User: What surface of this glutaredoxin-related protein from Bacilli does my 64-residue minibinder cover?

Target: MSKHILYYSSLCPDTTPFVAELDKLDLEYEKVDITASMANLKEFLRLRDERQEFEERKKWGFVGVPCLVTKTGRCIFELSELNGTACGFVPIEP

Starting binder: SSEEEFLRAIRELGERMKRLKREGSAEARREFARLFNEFLNYVRREATDSTDDAVIEIFQQLQQ

Predicted structure:
Amino acid sequence: MSKHILYYSSLCPDTTPFVAELDKLDLEYEKVDITASMANLKEFLRLRDERQEFEERKKWGFVGVPCLVTKTGRCIFELSELNGTACGFVPIEP
Amino acid sequence: SSEEEFLRAIRELGERMKRLKREGSAEARREFARLFNEFLNYVRREATDSTDDAVIEIFQQLQQ
Repeated sequence: MSKHILYYSSLCPDTTPFVAELDKLDLEYEKVDITASMANLKEFLRLRDERQEFEERKKWGFVGVPCLVTKTGRCIFELSELNGTACGFVPIEP
Repeated sequence: SSEEEFLRAIRELGERMKRLKREGSAEARREFARLFNEFLNYVRREATDSTDDAVIEIFQQLQQ
């Protein structure tokens, strides 16, 4: 069964406010620290290579973490997509 | 060799990132993020199984 998965790095400070907002949603999710092992890093880089949502980020030189991949396959990068302030906001399925 | 060039590049980036992490200012944190992205782009393009240990060593040093 698919799960919500948070890709992050302990080296990236942006993770802290993102997780704080994410935890308010009371969602079950798995955390993958992309810098904790080569297996985790390679998993993330495969995702980054295959998902169209990362192309703009790669173009502008962004790593692409934190990134929540929802169980329905959405990639969420921004706090505004968690707290309901994004234009065209879509709630995350539980 | 290209492996030697790769290892030299990521070790240099690692040293720069370590200095920025020690500095810790808002500007240093932004530059750290930029270099981390550059580091990951090199790893994506150039890393092989034989260089995995070097990559992990740099992550471990940054987490001290």

Expert: It covers a helical stretch of the target, with nonpolar M38 and L41 beside charged K42, R48 and D49, plus the loops around L11, T35 and V63. The binder meets this surface with its second and third helices. All structures and binding outcomes here are predicted by computation, not measured.

User: Take each trial against the baseline, the best design so far. Tell me whether the binder mutation D49S leaves it binding the target better or worse.

Expert: Neither; predicted binding is about equal. The binder's D49, in helix 3, forms a salt bridge with target K42, while serine makes no lasting contact. That bridge seems dispensable, and the starting design remains the baseline.

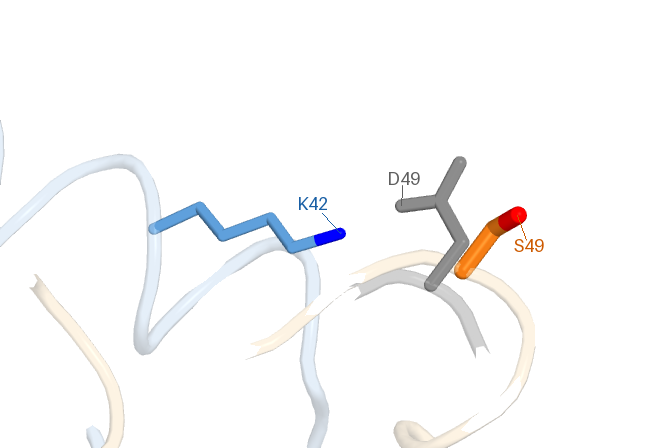
D49S beside target K42, with the old side chain gray, the new one orange and target residues blue. Throughout, dashed lines are the polar contacts of just the one model drawn; the text follows the consensus of the predictions, so the two can differ.

User: What does R44I do to affinity?

Expert: It leaves predicted affinity about where it is. In helix 2, arginine pairs with target D49 but sits near the like charge of target K58. Isoleucine rests against target L45 instead. Binder N41 gains a hydrogen bond to the target's G61 backbone, while binder N37 loses contacts, so gains and losses may cancel.

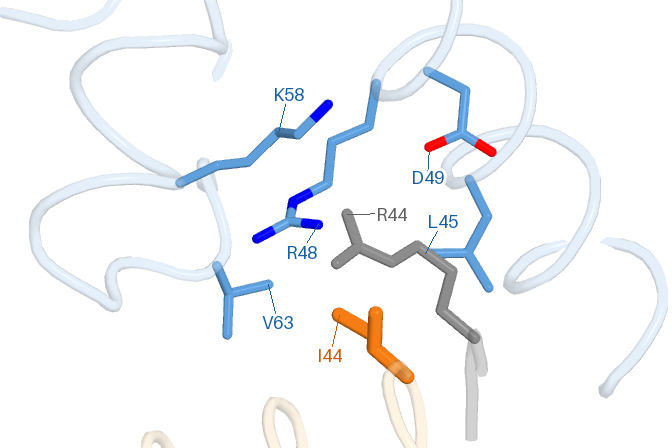
R44I with target L45, R48, D49, K58 and V63.

User: Would you expect Q63S to destabilise the complex?

Expert: No, its stability likely stays the same. Near the end of helix 3, glutamine hydrogen-bonds to target S10 and lies against L11. The shorter serine only grazes L11, which suggests those contacts add little.

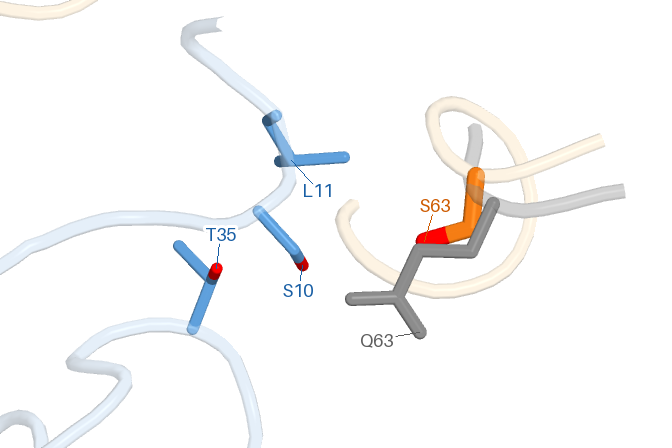
Q63S with target S10, L11 and T35.

User: Does R44K bind better or worse than the baseline?

Expert: Neither; the two are predicted to bind about equally. Lysine preserves the positive charge and the salt bridge to target D49, and also meets target L45, with no clear benefit.

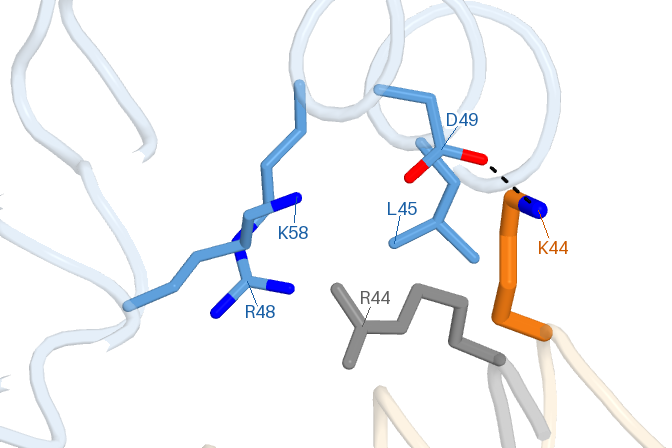
R44K with target L45, R48, D49 and K58.

User: How does F36L affect affinity?

Expert: It reduces predicted affinity. From helix 2, the phenylalanine ring nestles among target L11, C12, T35 and V63, whereas leucine just brushes C12. The smaller side chain probably cannot span the space between these loops.

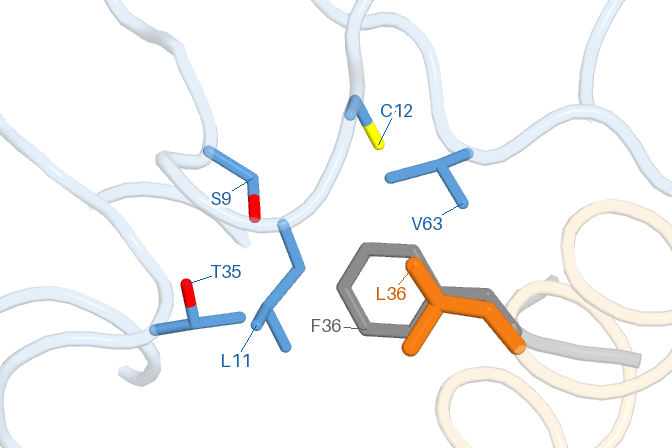
F36L with target S9, L11, C12, T35 and V63.

User: Is D52A likely to destabilise the complex?

Expert: Yes, the complex is predicted to be less stable. Alanine at this helix 3 position keeps the contact with target M38 but gives up a salt bridge to target K42. This bridge appears to matter more than the one from binder D49 to the same lysine.

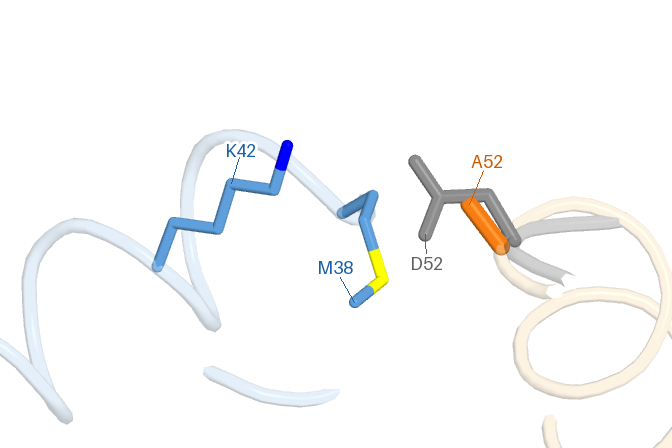
D52A with target M38 and K42.

User: Tell me whether V43E leaves binding better or worse.

Expert: Worse, by the prediction. Valine in helix 2 sits just within reach of target L41 and L45. Glutamate makes fuller contact with L41, but bringing a charge against a nonpolar patch probably costs favorable interactions with water.

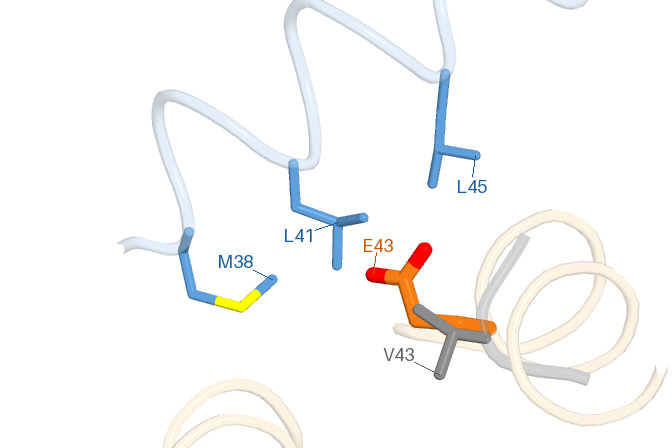
V43E with target M38, L41 and L45.

User: And what does V43M do to affinity?

Expert: It lowers computed affinity. Methionine reaches target L41, and binder L40 gains contact with target L45, so the contacts do not explain the loss. Charge cannot account for both trials here; the position may simply suit a compact side chain.

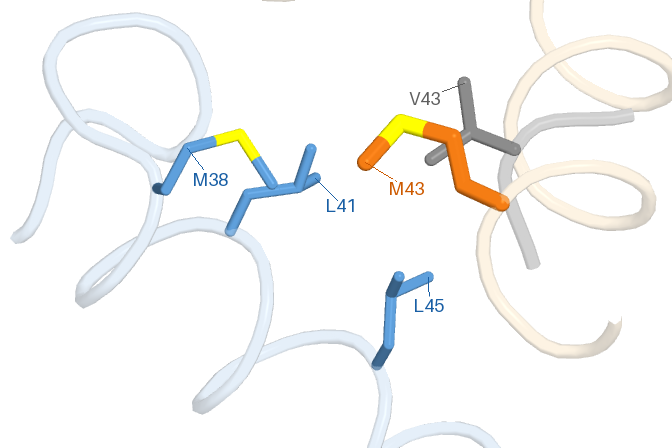
V43M with target M38, L41 and L45.

User: Would F59Y destabilise the complex?

Expert: Yes, a large loss of stability is predicted. Phenylalanine in helix 3 lies against target T35 and L41. With tyrosine, the binder cannot be placed reliably on the target, so its contacts are unknown. The added hydroxyl might lack room or a hydrogen-bond partner.

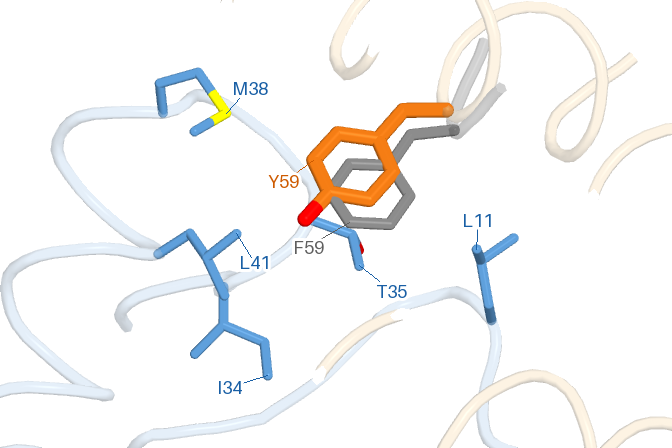
F59Y with target L11, I34, T35, M38 and L41.

User: Is binding better or worse with I56M?

Expert: Predicted binding is far better, and this becomes the baseline. Isoleucine in helix 3 touches target S37 and M38; methionine keeps both and extends to A36. Its longer, flexible chain probably follows the loop leading into the target helix more closely.

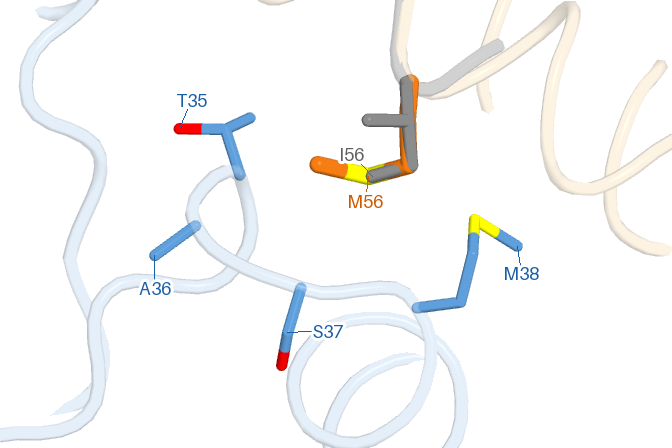
I56M with target T35, A36, S37 and M38.

User: With I56M in place, what does N37A do to affinity?

Expert: It raises predicted affinity, making N37A/I56M the baseline. Asparagine in helix 2 hydrogen-bonds to target R48 and sits against target G61, F62 and V63. Alanine loses the bond but retains the loop contacts. It may fit more easily there, and its preference for helices could also help.

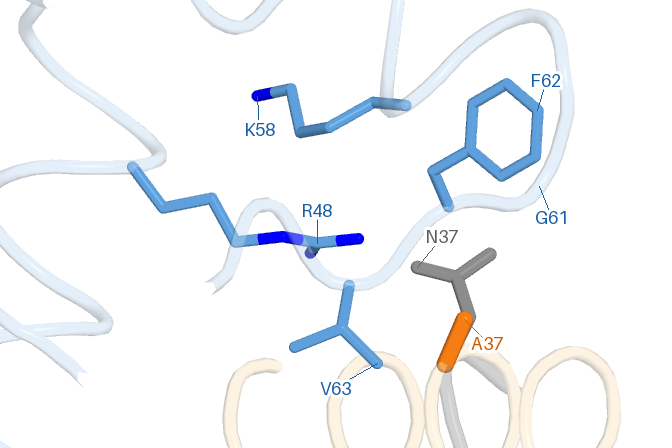
N37A with target R48, K58, G61, F62 and V63.

User: Do you expect L62R to destabilise the complex?

Expert: Yes, the modelled complex is much less stable. Both side chains contact target L11 from helix 3, but with arginine, binder Q63 loses its hold on target S10 and L11, while binder K21 and F59 gain contacts with L11. Since Q63S changes little, the likelier cause is a charge replacing a nonpolar partner for that target leucine.

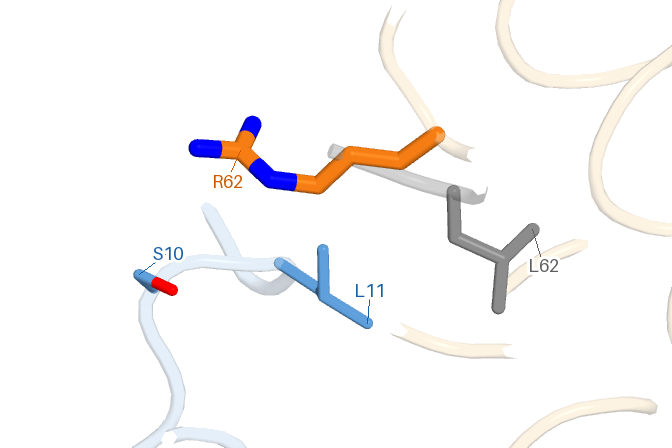
L62R with target S10 and L11.

User: Does D53G leave binding better or worse?

Expert: Neither; computed binding is about level, so the baseline stands. Neither aspartate nor glycine at this helix 3 position holds a contact with the target. Binder R44 newly touches target R46, without evident gain.

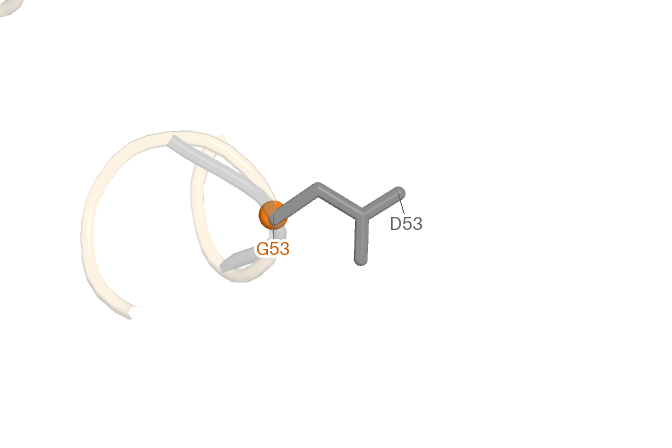
D53G, with no target residue near enough to draw.

User: What happens to affinity with V55A?

Expert: It is predicted to fall sharply. Valine in helix 3 presses against target M38, which alanine scarcely reaches, and binder R44 loses the contact it has with target L45 in this baseline. Valine's bulk seems necessary to fill the space beside the target methionine.

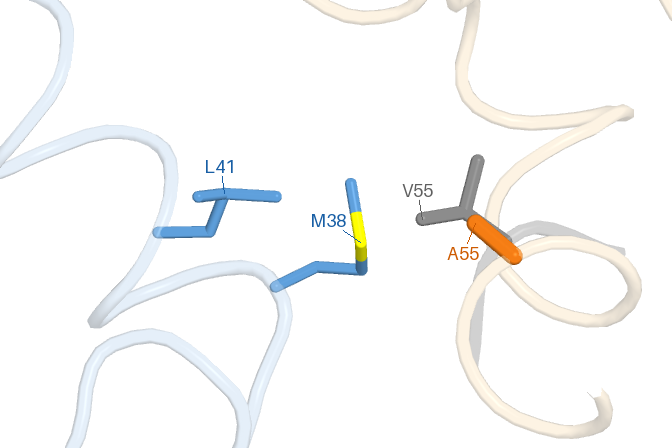
V55A with target M38 and L41.

User: Would A37V make the complex less stable?

Expert: Yes, that is the prediction. Valine meets target G61, F62 and V63 as alanine does, but binder N41 loses its hydrogen bond to target R48. With alanine ahead of both asparagine and valine, space beside this loop is probably tight.

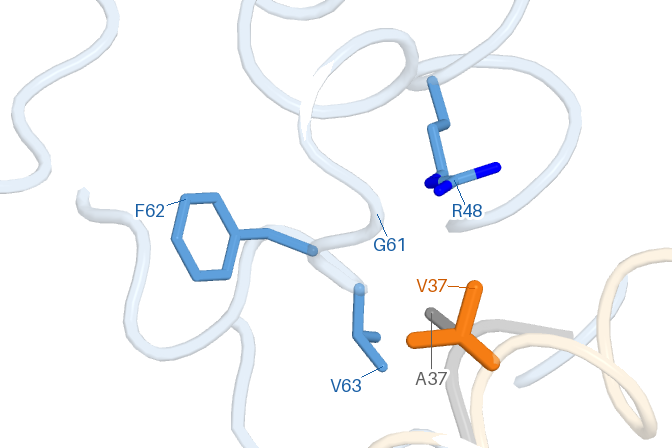
A37V with target R48, G61, F62 and V63.

User: Is Q60E better or worse for binding?

Expert: Neither; expected binding is about the same, and the mutation is not kept. Neither glutamine nor glutamate here in helix 3 steadily engages the target, so the new charge presumably has little to act on.

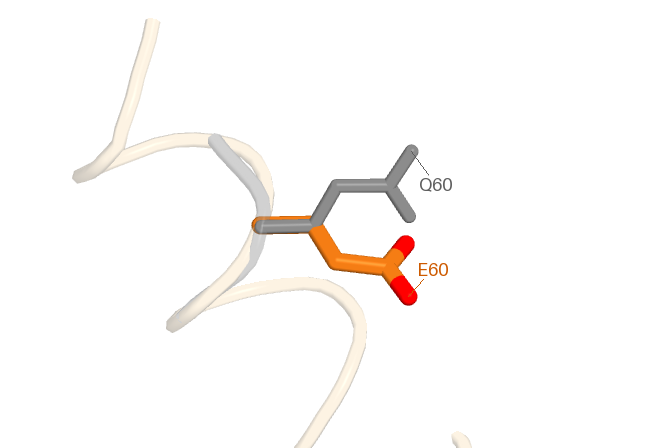
Q60E, with no target residue within drawing range.

User: Which design is best overall?

Expert: N37A/I56M, which is predicted to bind far better than the start and has a confidently modelled interface.

Its sequence: SSEEEFLRAIRELGERMKRLKREGSAEARREFARLFAEFLNYVRREATDSTDDAVMEIFQQLQQ

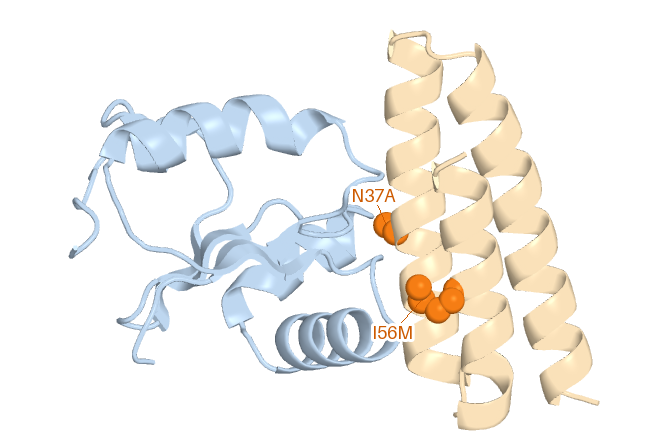
The final complex, with the target pale blue, the binder pale orange and the N37A/I56M side chains as orange spheres.

User: So what does this target want from a binder?

Expert: The predictions favor a closely fitted nonpolar face. On helix 2, that means an aromatic F36 between the target loops bearing C12, T35 and V63, a small A37 against the target's G61 loop, and a compact V43. Binder L40 also contributes contacts, though no trial tests it. On helix 3, they favor V55 against target M38, a long, flexible M56 along target A36 to M38, F59 against target T35 and L41, and a nonpolar L62 beside target L11.

Among polar contacts, they favor keeping the acidic binder D52 paired with target K42, while binder positions 44, 49, 53, 60 and 63 tolerate the substitutions tried. The changes to avoid in the binder, for predicted affinity, are shrinking F36 or V55, enlarging A37 or V43, removing the charge of D52, adding a hydroxyl to F59 and putting arginine in place of L62.